# A nanobody against an archaeal Rieske domain

The target was an archaeal protein with a Rieske domain, a fold that typically carries an iron-sulfur cluster. Its sequence was: MPDEYVRVASTSEIPADKMKAVQYKSQQICLANIKGKFCAIKNTCTHLGGPLAQGKLEDHIVECPWHGSRFDLTTGEVRRGPAQTPEPVYEVKVEGTSILIRPK

The nanobody started as: QVQLVESGGGLVQAGGSLRLSCAASGFKYPAVAMAWYRQAPGKEREWVAAIQLPGGIIRYADSVKGRFTISRDNAKNTVYLQMNSLKPEDTAVYYCNVATRPSSGDIESYWGQGTQVTVSA

Modelled complex:
């Protein structure tokens, strides 16, 4: 079944170099504005479930607040453990001031 | 069937205390973490406290350190949040969260229905 885009935020809610947890259906998503480009990955750290959007954002890397696992927001890849598995990535579309996402 | 049942919310004056409970059952896989989150009106849901399983390592968000205490009863698979020195800013719906690990690198999160905490001046 094809996944639909869902509007999750306005562009004004997430200034450059900031991130926010948003909802896609029943899932929390880490939505980040990286120098004007929006990227989205699942918000649940693959180590033990820490909330990525409440962590640190440096460039395109998010660091989980629980144990410091790091993920590439553009690809979902692990950049530093203890997490060992990539995060699912979401496609992001901007229509006017609306940010829409769906699973990649 | 996974069930998360929160209780203990209510109305309390600033400076008061409440104790939240979350009874968790029905998981196919053992819990690897239990946590409390909260969501104030018009705001995003935010993590407040977490306890890891096994080992019992505890973490708190900066906004609640020293005031809130997370604990659990392993025999009953129940997690608690003792909230002391409550402030109006703590007003929110409080959600229990349980994470399980069905397979390597796969985390499933489960949420309760939430319990309202209202702190009046």
């Amino acid at each position: 079944m094809p996944d639909e885009y869902v509007r999750v935020a306005s562009t004004s809610e997430i200034p450059a170099d900031k991130m926010k947890a948003v909802q896609y259906k029943s899932q929390q998503i880490c939505l980040a504005n990286i120098k004007g480009k929006f990227c989205a990955i699942k918000n649940t750290c693959t180590h033990l479930g820490g909330p990525l959007a409440q962590g640190k954002l440096e460039d395109h890397i998010v660091e989980c607040p629980w144990h410091g696992s790091r993920f590439d927001l553009t690809t979902g890849e692990v950049r530093r453990g203890p997490a060992q598995t990539p995060e699912p990535v979401y496609e992001v579309k901007v229509e006017g001031t609306s940010i829409l996402i769906r699973p990649k | 069937q996974v069930q998360l049942v929160e209780s203990g919310g209510g109305l309390v004056q600033a400076g008061g205390s409440l104790r939240l409970s979350c009874a968790a059952s029905g998981f196919k896989y053992p819990a690897v973490a239990m946590a409390w989150y909260r969501q104030a009106p018009g705001k995003e849901r935010e993590w407040v406290a977490a306890i890891q399983l096994p080992g019992g390592i505890i973490r708190y968000a900066d906004s609640v350190k020293g005031r809130f205490t997370i604990s659990r009863d392993n025999a009953k698979n129940t997690v608690y949040l003792q909230m002391n020195s409550l402030k109006p800013e703590d007003t929110a719906v409080y959600y229990c969260n349980v994470a399980t690990r069905p397979s390597s690198g796969d985390i499933e999160s489960y949420w309760g229905q939430g319990t309202q905490v209202t702190v009046s001046a």

The site comprised the target's loop residues between Thr44 and Gln54 and from Pro65 to His67, with strand residues Ala21 to Gln23 and Gln28. All structures and binding effects here were computed, and none has been tested experimentally.

Initially, the binder's Ala33, Ala35, Trp47, Ala50 and Arg59 surrounded target Trp66, while its Val32, Gln52 and Ile107 met target Leu48. Nanobody numbering is sequential along the chain. Each trial was built on the baseline, the best design up to that point.

## Around target Trp66 and Leu48

Trial 1 combined Ala50Trp in CDR2 with Arg101Glu in CDR3, and the computed result was much weaker binding. Binder Ala50 had rested against target Trp66, and binder Arg101 had hydrogen-bonded to the backbone of target His47. The variant had no reliable docked position. Crowding by the new indole was plausible, but the charge reversal came with it.

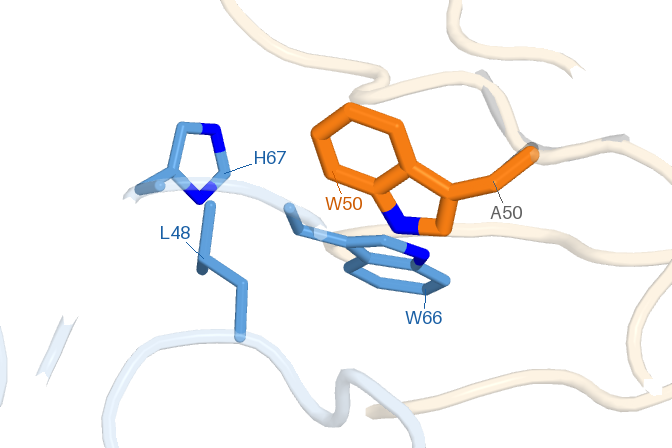
Ala50Trp, laid onto the baseline pose near target Leu48, Trp66 and His67, with the old side chain gray, the new one orange and target residues blue. Here and below, any dashes link polar atoms that lie close in one sampled model; the discussion ignores those that don't recur across predictions.

With Val32Tyr in CDR1 and Arg59Phe in CDR2, the binder of trial 2 was predicted to grip worse. Tyr32 still met target Leu48. Phe59 lay against target Trp66 and His67 but could not make arginine's hydrogen bond to the Trp66 backbone. Binder Ala35 also lost Trp66, and Gln52 lost its packing with His67, so the added rings may have disturbed the fit.

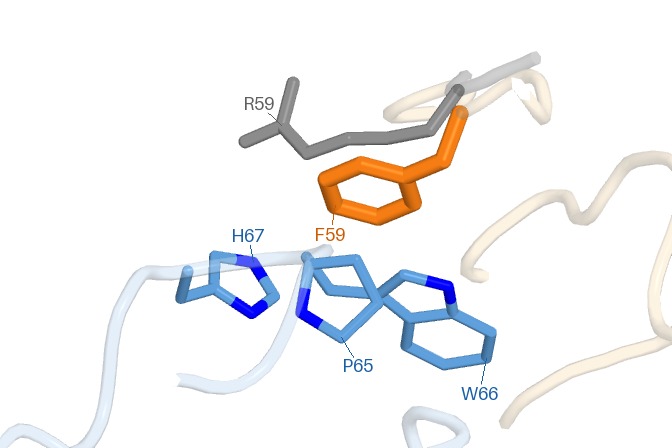
Arg59Phe beside target Pro65, Trp66 and His67.

## CDR3 and the target's His47 loop

Trial 3 compared Ala99Trp with the baseline, and the computed outcome was strongly negative for binding. Binder Ala99 had only grazed target Leu48, and with tryptophan there the complex could not be modelled with confidence. I inferred that the space was too small for an indole.

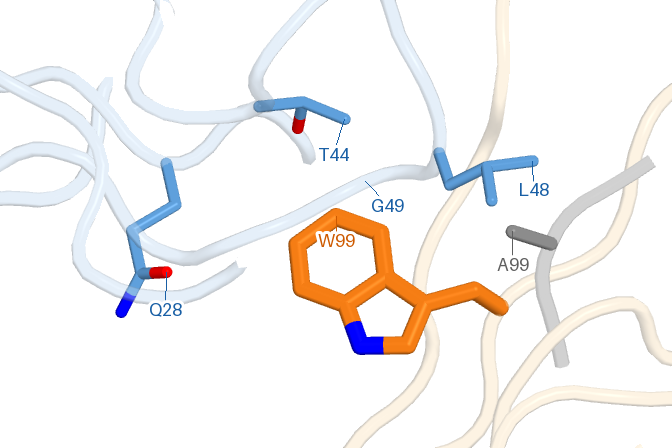
Ala99Trp with target Gln28, Thr44, Leu48 and Gly49.

Trial 4 paired Thr100Ser with Arg101Leu, and the predicted verdict was a large loss. Binder Thr100 had made no consistent contact, while leucine could not reproduce the hydrogen bond from Arg101 to target His47. No dependable pose emerged, and the two effects could not be separated.

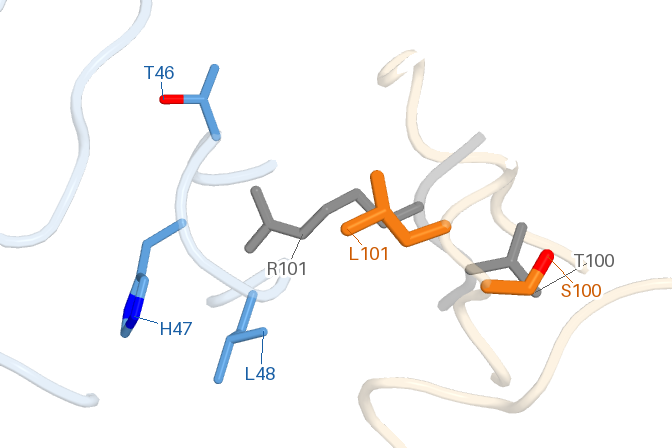
Arg101Leu and Thr100Ser, laid onto the baseline pose near target Thr46, His47 and Leu48.

After Arg101Glu alone, in trial 5, the binder was expected to bind about as before. Glu101 gave up the hydrogen bond and merely brushed target Thr46 and His47, while binder Ala35 lost Trp66 and Ile107 lost Leu48. The bond therefore looked dispensable, which pointed to Ala50Trp as the main problem in trial 1. The baseline kept arginine.

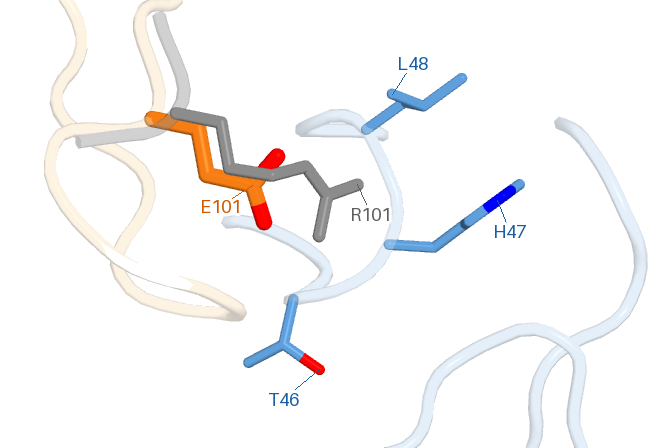
Arg101Glu beside target Thr46, His47 and Leu48.

Ile107Leu, in trial 6, retained roughly the baseline's predicted affinity. Isoleucine had touched target Thr44, Thr46 and Leu48; leucine kept the latter two, and binder Ala33 slipped off Trp66. This patch apparently accepted either branching of an equally large hydrophobic side chain. Ile107 stayed.

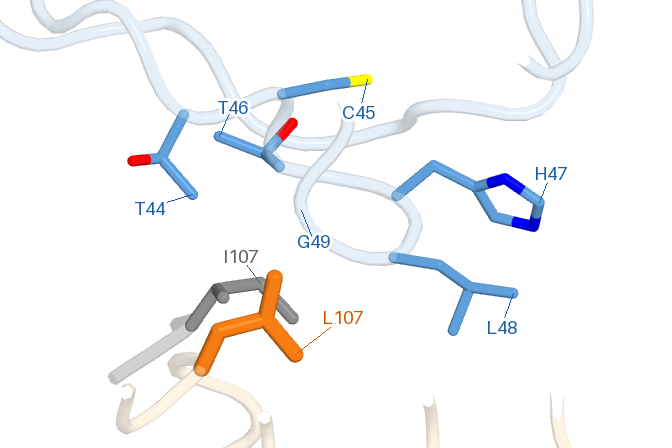
Ile107Leu along the target loop from Thr44 to Gly49.

## CDR2 at target His67, and CDR3 at Leu48

Trial 7 introduced Gln52Phe and Gly55Asp in CDR2, and binding was computed to be tighter. Binder Gln52 had touched target Leu48 and His67, hydrogen-bonding to the histidine. Phe52 instead lay against Trp66 and His67, while position 55 had no steady contact before or after. Binder Ala33 lost Trp66, and Ile107 lost Thr44 and Thr46. Aromatic packing plausibly outweighed these losses, though neither mutation was isolated. Both entered the baseline.

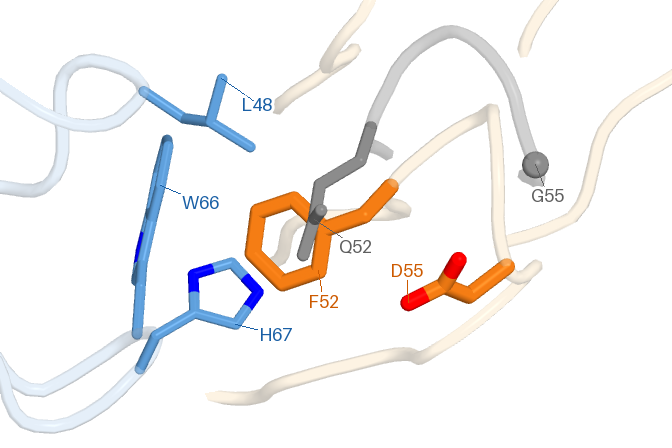
Gln52Phe and Gly55Asp, with target Leu48, Trp66 and His67.

With Phe52Ser and Ile107Val, in trial 8, the modelled grip was far worse. The baseline's Phe52 had covered target Trp66 and His67, and its Ile107 had met His47 and Leu48. Shrinking both removed nonpolar surface at separate patches, which might explain why no convincing complex formed.

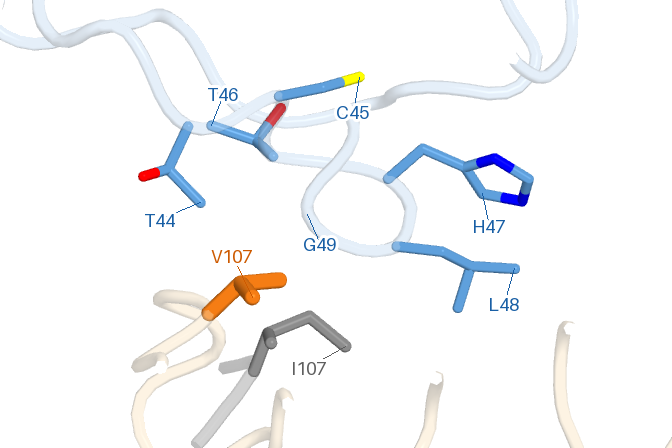
Ile107Val along the target loop from Thr44 to Gly49.

Trial 9 set Phe52Ala and Ile107Val against the baseline, with a sharply negative computed outcome. Again the binder found no trustworthy placement. Alanine did no better than serine at position 52, so serine's polarity alone seemed an unlikely cause. Lost bulk fitted both trials, though the shared valine could have contributed.

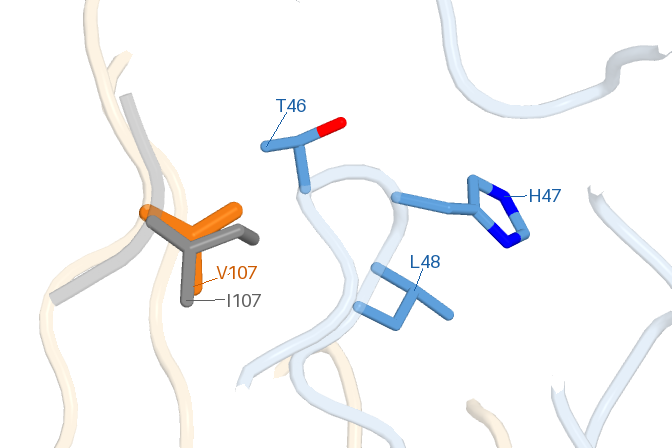
Ile107Val, laid onto the baseline pose near target Thr46, His47 and Leu48.

## The CDR2 face over target Trp66

Trial 10 tested Ala50Leu, for a predicted verdict of heavy loss. Leu50 still contacted target Trp66, but binder Ala35 lost that residue and Val32 lost Leu48. New contacts, from binder Glu44 to target Gln23 and from Phe52 to Leu48, suggested a shifted binder. Together with the tryptophan result, this implied that position 50 had to stay small for Trp66 to seat properly.

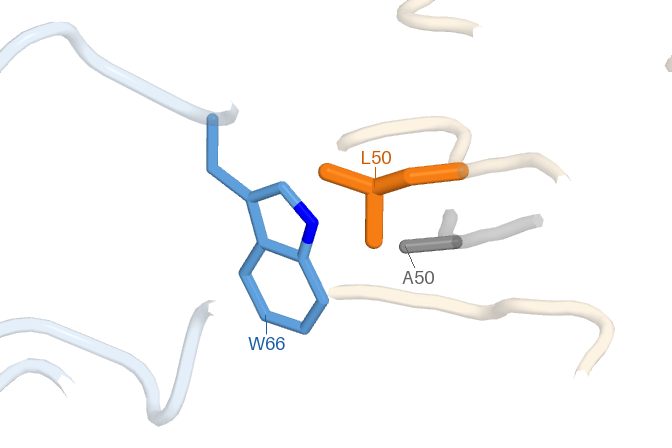
Ala50Leu against target Trp66.

After Arg59Ser, in trial 11, the binder was likely to bind far more loosely. The short serine lost the hydrogen bond to the target's Trp66 backbone and only skimmed Pro65. Elsewhere, binder Glu44 reached target Lys20, Phe52 reached Leu48, and Arg101 bonded to the Thr46 backbone, without making up the difference. Serine may have left this edge of Trp66 too exposed.

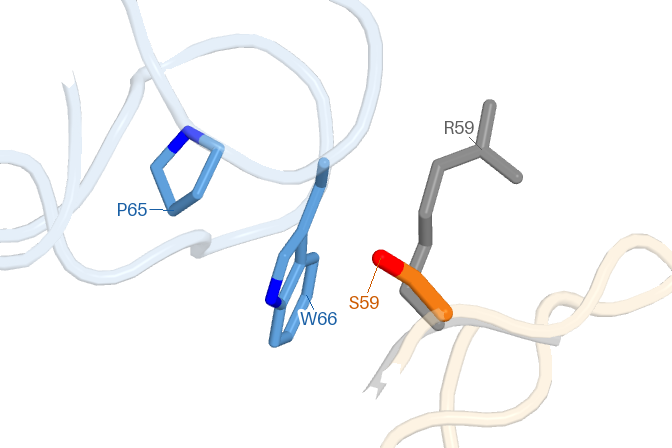
Arg59Ser near target Pro65 and Trp66.

Phe52Val, in trial 12, diminished predicted affinity. Val52 still touched target Trp66 and His67 and added Leu48; binder Ala33 and Arg59 gained packing with Trp66, while Ala35 lost it. The loss despite these additions suggested that a broad, flat ring suited the two target rings better than a small branched group did.

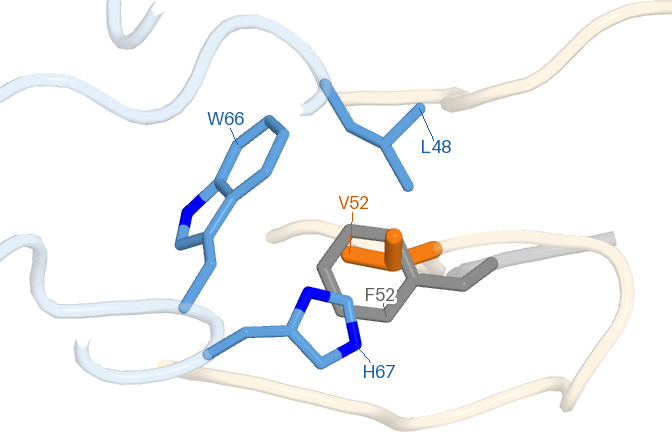
Phe52Val among target Leu48, Trp66 and His67.

For Phe52Tyr with Arg59Met, trial 13 computed much weaker binding. The tyrosine added a hydroxyl to the ring that had met target Trp66 and His67, and methionine removed the side-chain donor to the Trp66 backbone. With no credible pose and both changes made together, I could not judge tyrosine itself.

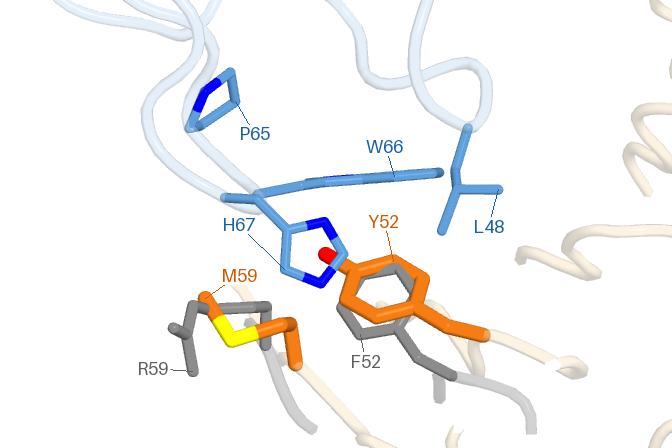
Phe52Tyr and Arg59Met, with target Leu48, Pro65, Trp66 and His67.

## The rim of the interface

With Ser109Gln in CDR3, the binder of trial 14 was predicted to grip better. Serine had made no regular contact, whereas the longer glutamine just reached target Thr44, Leu48 and Gly49. Its reach may have helped cover the edge of that loop, although such light contacts were a thin explanation. Gln109 joined the baseline.

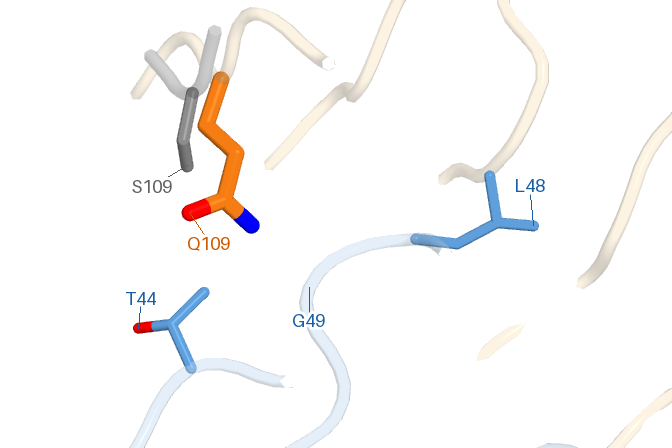
Ser109Gln near target Thr44, Leu48 and Gly49.

Trial 15 compared Arg59Glu plus Arg101Asn with the baseline, and the computed outcome was flat. Both arginine hydrogen bonds disappeared, leaving Glu59 barely on target Trp66 and Asn101 barely on His47. Binder Arg45 also lost a backbone hydrogen bond to target Gln28. Meanwhile, binder Ala33 regained Trp66 and Ile107 regained Thr44 and Thr46, perhaps compensating. The Arg59 bond was thus not indispensable in every setting, but the baseline kept both arginines.

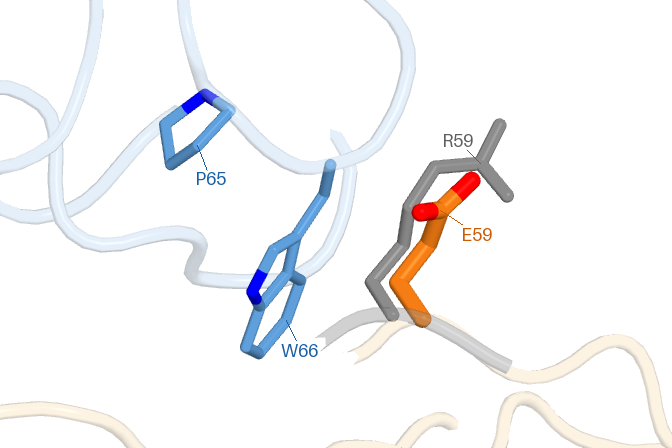
Arg59Glu near target Pro65 and Trp66.

Trial 16 joined Pro54Gly in CDR2 with Ala99Val in CDR3, and the predicted verdict was a gain. Binder position 54 stayed out of steady contact, and Val99 grazed target Leu48 just as alanine had, so the contacts did not explain it. Glycine might have relaxed the loop, or valine filled a space too tight for tryptophan. Both were carried forward.

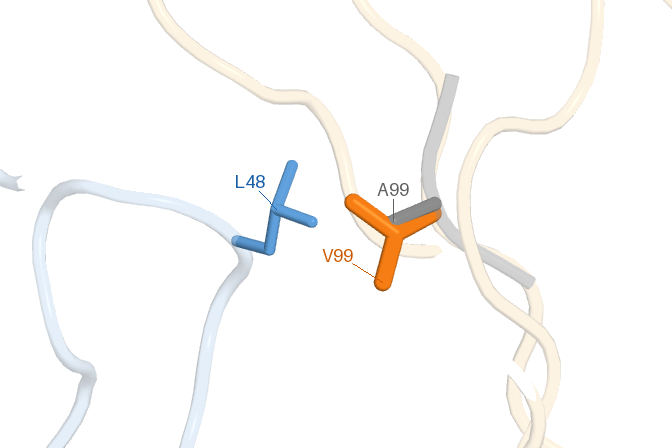
Ala99Val beside target Leu48.

## The flank of target Trp66 and His67

After Phe52Val and Arg59Lys, in trial 17, the binder was expected to bind more loosely. Val52 kept target His67 but lost Trp66, and Lys59 lay against Trp66 without the backbone hydrogen bond. Binder Asp55 gained a hydrogen bond to His67, while Glu44 lost target Val22. Valine alone had already lowered predicted affinity, so lysine's share remained unclear.

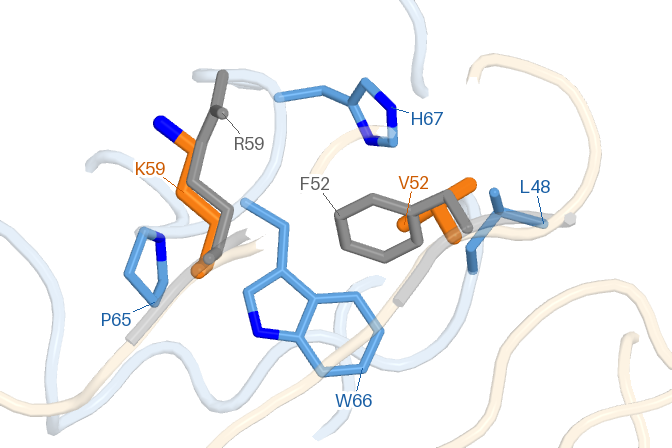
Phe52Val and Arg59Lys, with target Leu48, Pro65, Trp66 and His67.

Arg59Phe with Gln109Ala, in trial 18, greatly diminished predicted affinity. Phe59 again traded the hydrogen bond for packing against target Trp66 and His67, and Ala109 gave up glutamine's light touch on Thr44 and Gly49. Binder Phe52 gained Leu48, but Val32 lost it and Ala35 lost Trp66. That Ala35 contact vanished in both Phe59 variants, hinting that the ring displaced the binder, though each carried a second mutation.

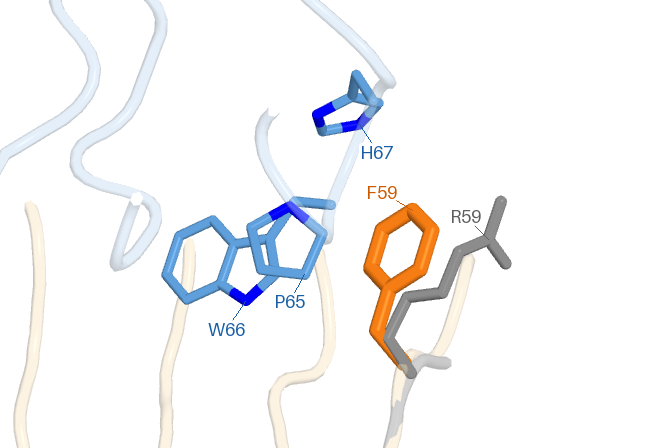
Arg59Phe with target Pro65, Trp66 and His67.

## The resulting interface

The best design came from trial 16 and carried Gln52Phe, Pro54Gly, Gly55Asp, Ala99Val and Ser109Gln. It was predicted to bind far better than the start, with a confidently modelled interface. Its sequence was: QVQLVESGGGLVQAGGSLRLSCAASGFKYPAVAMAWYRQAPGKEREWVAAIFLGDGIIRYADSVKGRFTISRDNAKNTVYLQMNSLKPEDTAVYYCNVVTRPSSGDIEQYWGQGTQVTVSA

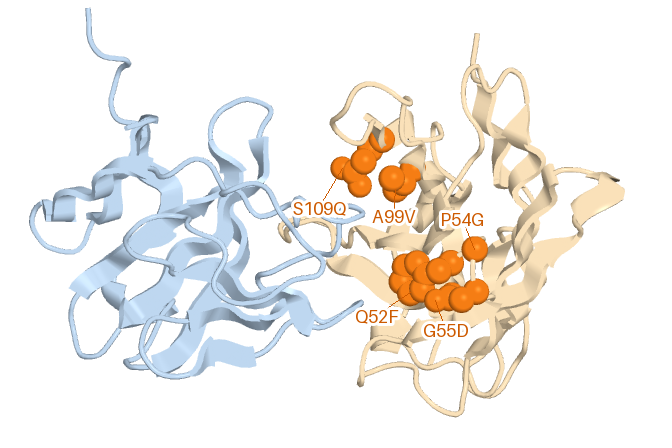
The whole final complex, with the target pale blue, the binder pale orange and side chains differing from the start as orange spheres.

## What this target wants

The predictions favored a close enclosure of target Trp66 by binder Ala35, Trp47, Ala50 and Phe52, with the phenylalanine also covering His67. Framework Trp47 further met target Pro51, Gln54 and Pro65 and made a backbone hydrogen bond to Gln54. Nearby, binder Glu44 touched target Val22, and Arg45 made a backbone hydrogen bond to Gln28. These framework residues and Ala35 were never varied, so their importance was inferred only from the models.

At target Leu48, the predictions supported hydrophobic contact from binder Val32 and from isoleucine or leucine at 107. They favored glutamine over serine at binder position 109, and Gly54 with Val99 as a pair; Asp55 was supported only alongside Phe52. Arginine was the safest choice at 59, bonding to the target's Trp66 backbone, although glutamate was tolerated together with Asn101. The bond from binder Arg101 to target His47 appeared optional.

The changes to avoid, on these predictions, were bulk at binder position 50, tryptophan at 99, a small side chain at 52, and serine or probably phenylalanine at 59. Extra contacts often accompanied weaker predicted binding, so the better guide was matching side-chain size and shape to the space around target Trp66, His67 and Leu48.